# Mutating a minibinder against a NUDIX domain protein

The target, a NUDIX domain-containing protein from Desulfovibrionaceae: MKQGKPTEKPETEASPLLEVMDRANRPIAAVSVEEAHRQLLPHRSIQVLVYNSENKLFLQKRSDKKNIYPGRWDVSVRGHVHVGESALEAATRELWEVLRLKVDRLQLIKELVACPDTGHEFVSVFMASRIAQCPTPNPKKVQDGYYYSNEELTCLIKEFRELLTPGLVTLWEAGLTNIL

The starting minibinder, 73 residues long: MVTDEKLEKIAEELGMELEKQDEIYMFRVKFPSGEVKVLMYRPKQDSVAKSPDDPEELEKLKEKLKKKIEEAQ

The target site has two parts. Its strands present Trp73, Tyr146 and Tyr148 beside the charged Lys61 and Asp144. A mostly helical stretch offers the nonpolar Cys155, Leu156, Phe160 and Leu163 among the acidic Glu151, Glu152, Glu159 and Glu162.

All structures and binding outcomes here are predictions, untested by experiment. Every mutation is in the binder and is made on the parent, the best design so far.

1. What happens on changing glutamine 21 to valine? In the binder's first strand, Gln21 hydrogen-bonds to target Asp144 and rests against Tyr146. Predicted affinity rises sharply, and this design becomes the parent. Val21 lies against target Tyr146 and Tyr148, while binder Asp22 gains a hydrogen bond to Trp73 and binder Met26 leaves Tyr146. A compact, strand-favoring side chain probably suits these rings well enough to outweigh the lost bond.

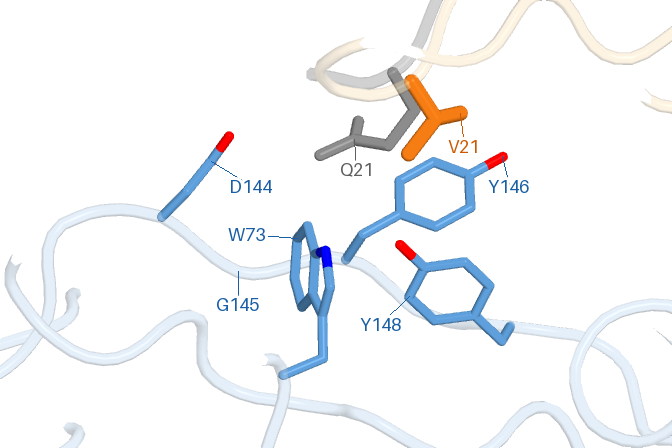
Glutamine 21 (gray) to valine (orange), with target Trp73, Asp144, Tyr146 and Tyr148 in blue. Dashes in these pictures mark polar contacts in a single prediction; the discussion ignores those that don't recur across predictions.

2. How does valine 21 to lysine fare? The valine contacts target Tyr146 and Tyr148. The design scores far below the parent. No reliable binding pose emerges, so contacts cannot explain the drop, though in this background a flexible lysine may not make up for the valine's packing.

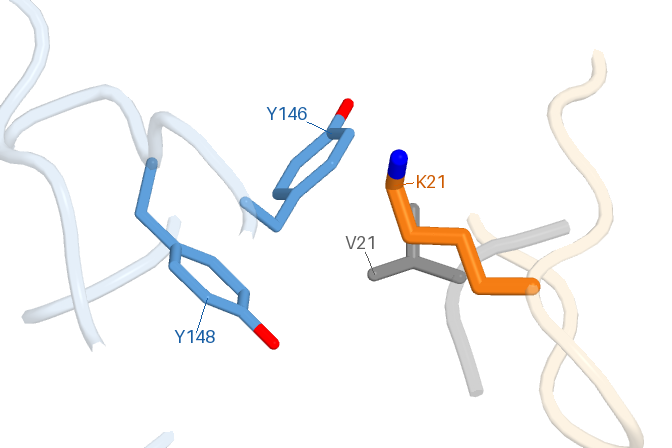
Valine 21 to lysine, overlaid on the parent's pose beside target Tyr146 and Tyr148.

3. What comes of combining glutamate 23 to aspartate, methionine 40 to serine, lysine 50 to leucine and serine 51 to glutamine? Glu23 touches target Leu163, and Met40 nestles among Glu152, Cys155, Leu156 and Phe160. Binder Lys50 and Ser51 only graze the helical stretch. The calculation strongly disfavors the combination and cannot place the binder with confidence. Losing the methionine's nonpolar bulk is a plausible cause, but no mutation is tested separately.

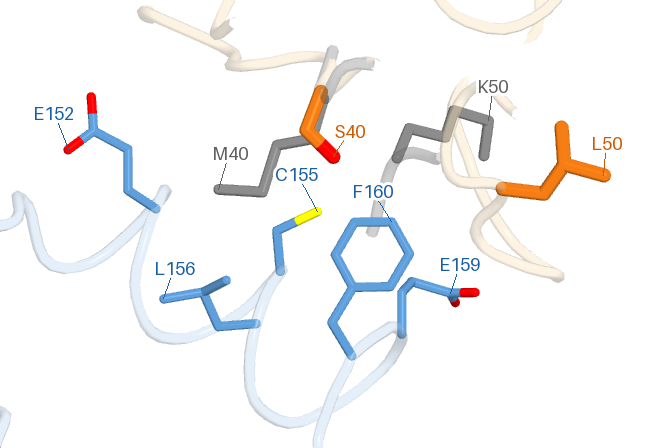
Methionine 40 to serine and lysine 50 to leucine, overlaid on the parent's pose near target Glu152, Cys155, Leu156, Glu159 and Phe160.

4. What about valine 21 to glutamate, valine 36 to tyrosine, lysine 37 to asparagine and lysine 50 to methionine? Val21 meets the two target tyrosines, Lys37 forms a salt bridge with target Glu151, and Val36 and Lys50 make glancing contacts. Predicted affinity falls steeply, leaving no dependable pose. Adding an acid and removing two lysines may make the binder too negative for this acidic site, although the blame cannot be apportioned.

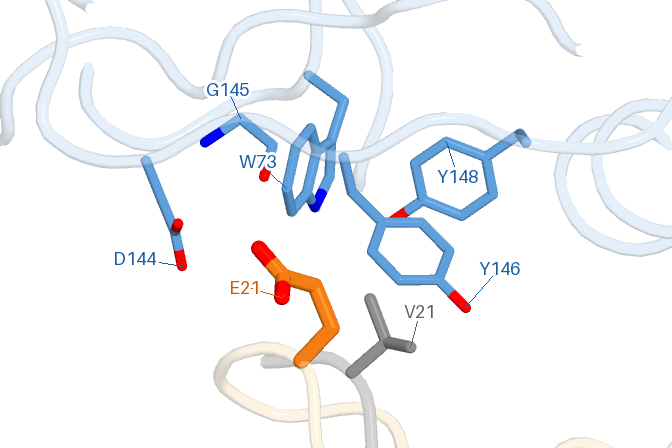
Valine 21 to glutamate, with target Trp73, Asp144, Tyr146 and Tyr148.

5. How does the complex respond to methionine 40 to tryptophan, alanine 49 to tryptophan, lysine 50 to isoleucine and aspartate 54 to asparagine? Met40 fills the target's nonpolar patch, Ala49 sits against Glu159 and Phe160, Lys50 skims Cys155 and Glu159, and Asp54 lies near the like-charged Glu151. The set is predicted to destabilize the complex severely. The pose is uncertain, but one guess is that two large rings overfill an already close fit.

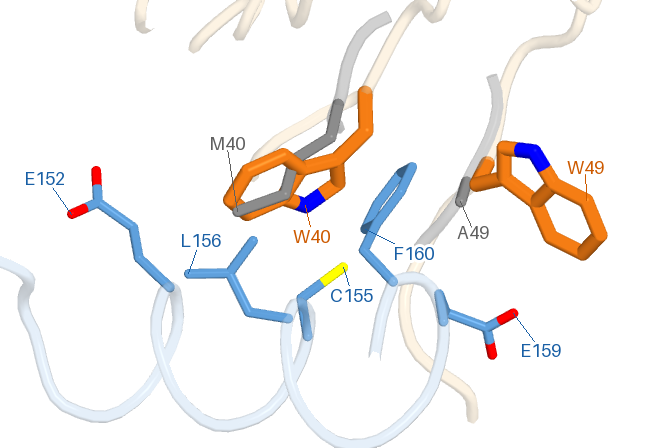
Methionine 40 and alanine 49 to tryptophan, with target Glu152, Cys155, Leu156, Glu159 and Phe160.

6. What does serine 51 to tryptophan do? This loop serine lightly brushes target Glu151, Thr154, Cys155 and Lys158. The mutation is predicted to weaken binding greatly, and no convincing arrangement of the two proteins is found. There is probably too little room for tryptophan so near the helix.

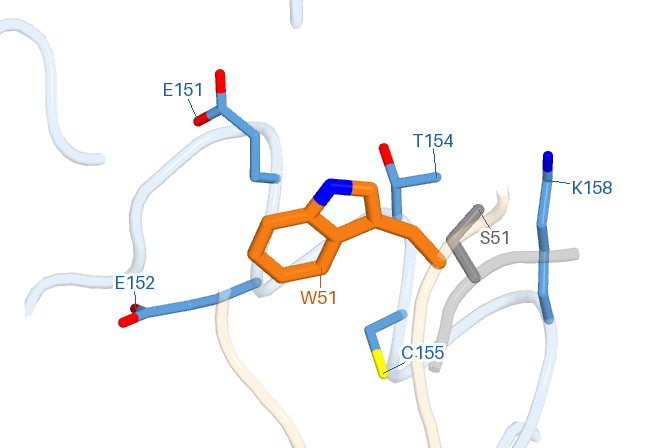
Serine 51 to tryptophan, with target Glu151, Thr154, Cys155 and Lys158.

7. What follows from lysine 50 to arginine? In the fourth strand, Lys50 has only marginal contact with target Cys155 and Glu159. The design scores far below the parent. The binder adopts a different pose, in which Arg50 just reaches target Leu163. The charge is unchanged, and these faint contacts do not explain so large an effect.

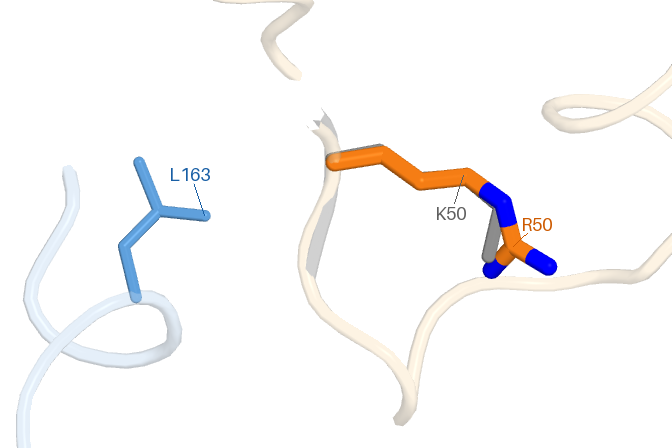
Lysine 50 to arginine near target Leu163, with the parent overlaid on the new pose.

8. What results from aspartate 4 to glutamate, valine 21 to lysine, serine 47 to lysine and proline 55 to asparagine? Val21 lies on target Tyr146 and Tyr148, Ser47 grazes Phe160, and the other two have no lasting target contact. The calculation favors this design, which becomes the parent with all four mutations. Lys21 lies along target Trp73 and Tyr146 and forms a salt bridge with Asp144. Lys47 rests on target Glu159 and Phe160, pairing with the glutamate's charge and hydrogen-bonding to its backbone. Both lysines plausibly complement the acidic site. Since Lys21 alone scores poorly in design 2, its value seems to depend on its companions, and no single mutation can take the credit.

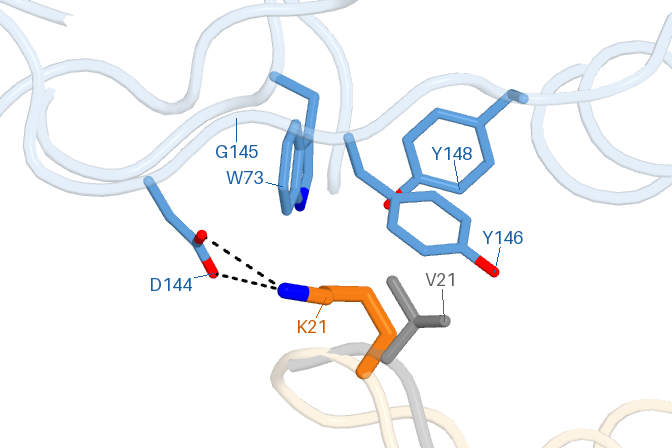
Valine 21 to lysine, with target Trp73, Asp144, Tyr146 and Tyr148.

9. How does aspartate 22 to serine compare? This loop aspartate forms a salt bridge with target Lys61 and a hydrogen bond with Trp73. Predicted affinity hardly moves, so the parent stays. Ser22 hydrogen-bonds to target Lys61 and still touches Trp73. Binder Lys21 shifts toward target Tyr148 and Glu152, and binder Glu19 loses Tyr146. A small polar group appears sufficient here.

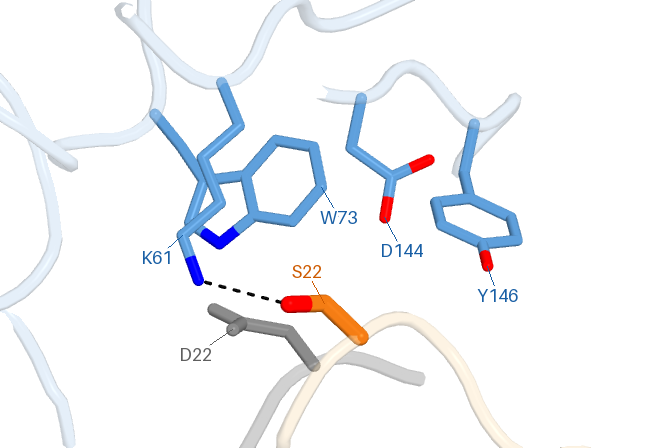
Aspartate 22 to serine, with target Lys61, Trp73, Asp144 and Tyr146.

10. What is the effect of methionine 26 to arginine? In the parent's second strand, Met26 contacts target Tyr146 and Tyr148. The design scores about level with the parent and is not kept. Arg26 hydrogen-bonds to target Tyr146 and forms a salt bridge with Glu152. Lost packing, of binder Lys21 on Trp73 and binder Met40 on Phe160, may offset these gains.

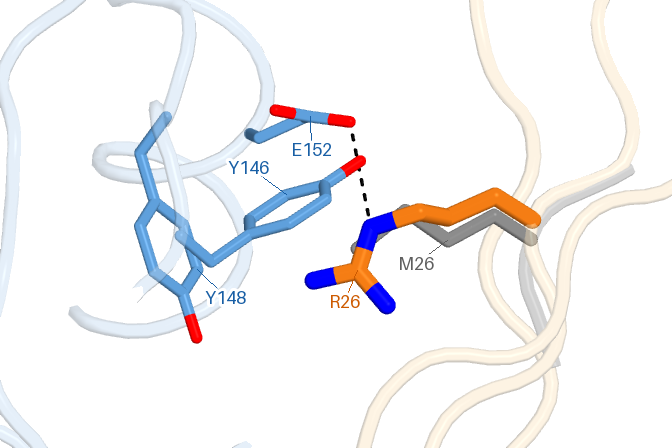
Methionine 26 to arginine, with target Tyr146, Tyr148 and Glu152.

11. And glutamate 19 to glutamine? Glu19, in the first strand, leans on target Tyr146 and hydrogen-bonds to it. The calculation shows no real preference, and the parent is retained. Gln19 makes the same contacts, suggesting that they do not need a charge.

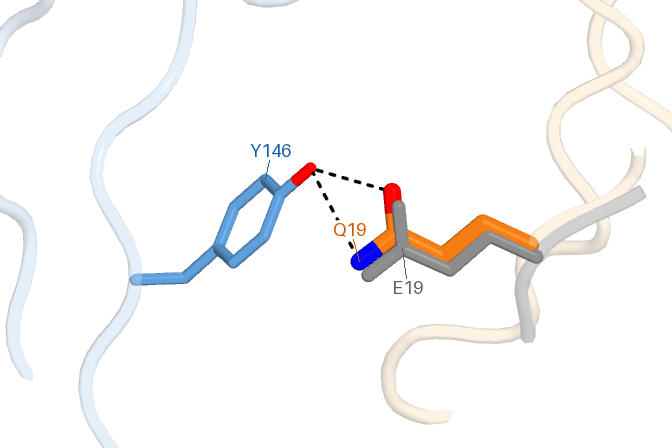
Glutamate 19 to glutamine, beside target Tyr146.

12. Where does methionine 26 to phenylalanine lead? The methionine touches target Tyr146 and Tyr148. Predicted stability is essentially unchanged, and Met26 stays. Phe26 rests against target Glu152 instead of the tyrosines. Taken with the arginine result, this suggests that the position accommodates several large side chains through different contacts.

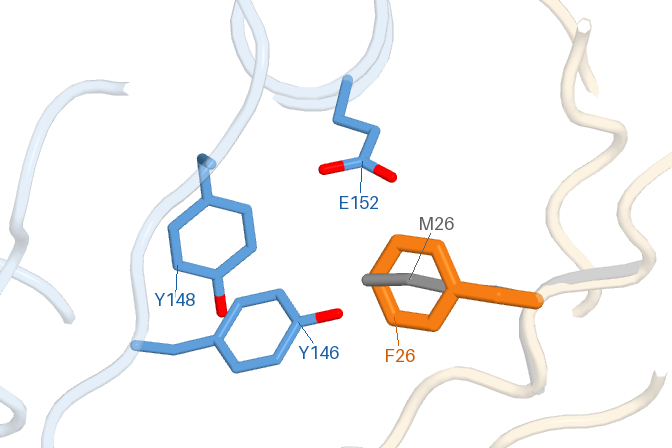
Methionine 26 to phenylalanine, with target Tyr146, Tyr148 and Glu152.

13. What happens with arginine 42 to tyrosine? From the third strand, Arg42 lies across target Phe160 and Leu163 and forms a salt bridge with Glu162. Predicted affinity holds about steady, and the parent remains. Tyr42 keeps the packing without the salt bridge, while binder Lys21 and Glu19 rearrange as in design 9. Covering the nonpolar surface may matter more here than pairing charges.

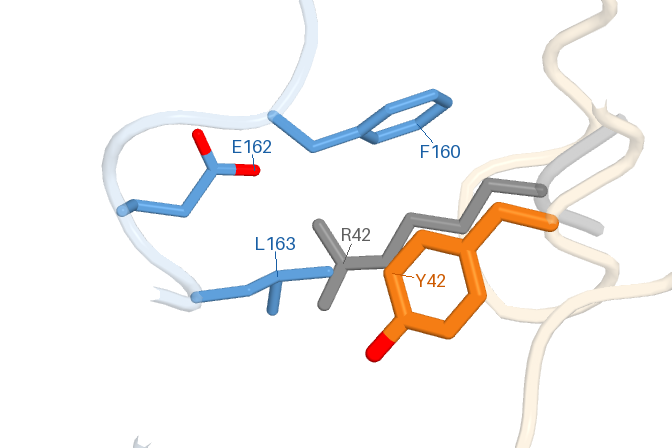
Arginine 42 to tyrosine, with target Phe160, Glu162 and Leu163.

14. How do glutamate 19 to aspartate, methionine 26 to glutamine, methionine 40 to arginine and arginine 42 to lysine fare together? Glu19 and Met26 contact target Tyr146, while Met40 and Arg42 cover the nonpolar patch from Cys155 to Leu163. The combination is predicted to weaken binding drastically and yields no trustworthy pose. A charge at position 40 is the leading suspect, since the other positions each tolerate a substitution, although those were different substitutions.

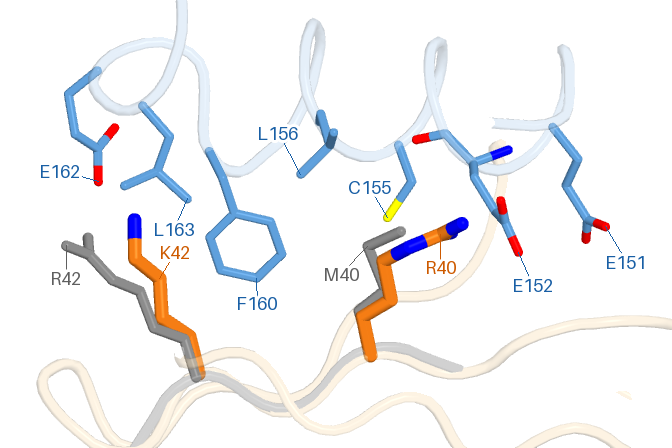
Methionine 40 to arginine and arginine 42 to lysine, overlaid on the parent's pose near target Glu152, Cys155, Leu156, Phe160, Glu162 and Leu163.

15. What does lysine 47 to phenylalanine do? Lys47 touches target Phe160 and holds Glu159 by both side chain and backbone. Predicted affinity falls sharply. Phe47 still rests on both residues but can form neither the salt bridge nor the hydrogen bond, which probably accounts for much of the loss. Binder Met26 and Lys37 also lose some packing, and a new hydrogen bond from binder Ser51 to target Glu151 does not compensate.

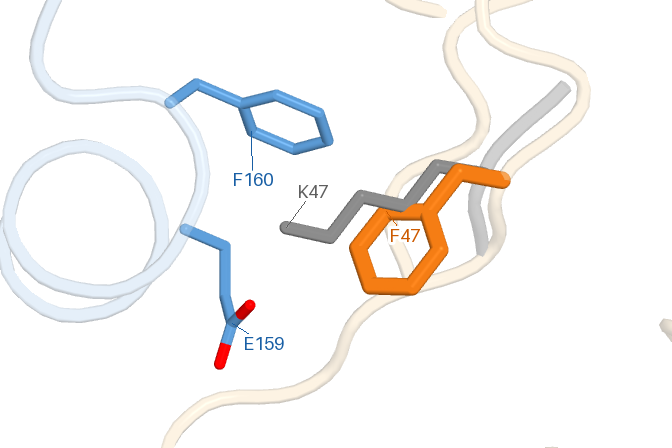
Lysine 47 to phenylalanine, with target Glu159 and Phe160.

Design 8 is the best overall, with a confidently modelled interface and a predicted affinity far above that of the start. Its net mutations are aspartate 4 to glutamate, glutamine 21 to lysine, serine 47 to lysine and proline 55 to asparagine.

Its sequence: MVTEEKLEKIAEELGMELEKKDEIYMFRVKFPSGEVKVLMYRPKQDKVAKSPDDNEELEKLKEKLKKKIEEAQ

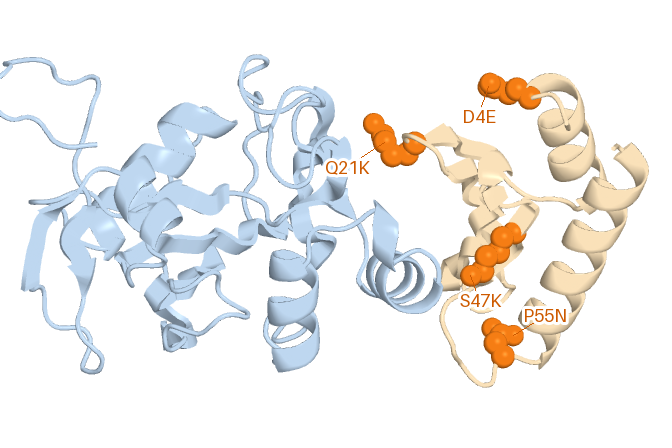
The final complex, with the target pale blue, the binder pale orange and the side chains that differ from the start as orange spheres.

The predictions favor a binder whose strands cover the target's aromatic and nonpolar patches while positive side chains meet the surrounding acids. Lysine is strongly preferred to phenylalanine at binder position 47, opposite target Glu159, and binder Arg28 and Lys37 pair with Glu152 and Glu151. Binder position 21 takes valine against the tyrosines, or lysine reaching Asp144, though lysine is favored only alongside the other mutations of design 8. Binder Met40 appears best left on the nonpolar patch, with the caveat that it is only ever replaced together with other residues.

The calculation allows more freedom elsewhere in the binder: glutamate or glutamine at 19, a small polar residue at 22, several large side chains at 26, and arginine or tyrosine at 42. It disfavors tryptophan at 51 and arginine at 50, as well as combinations that add bulk at 40 and 49 or make the binding face markedly more negative.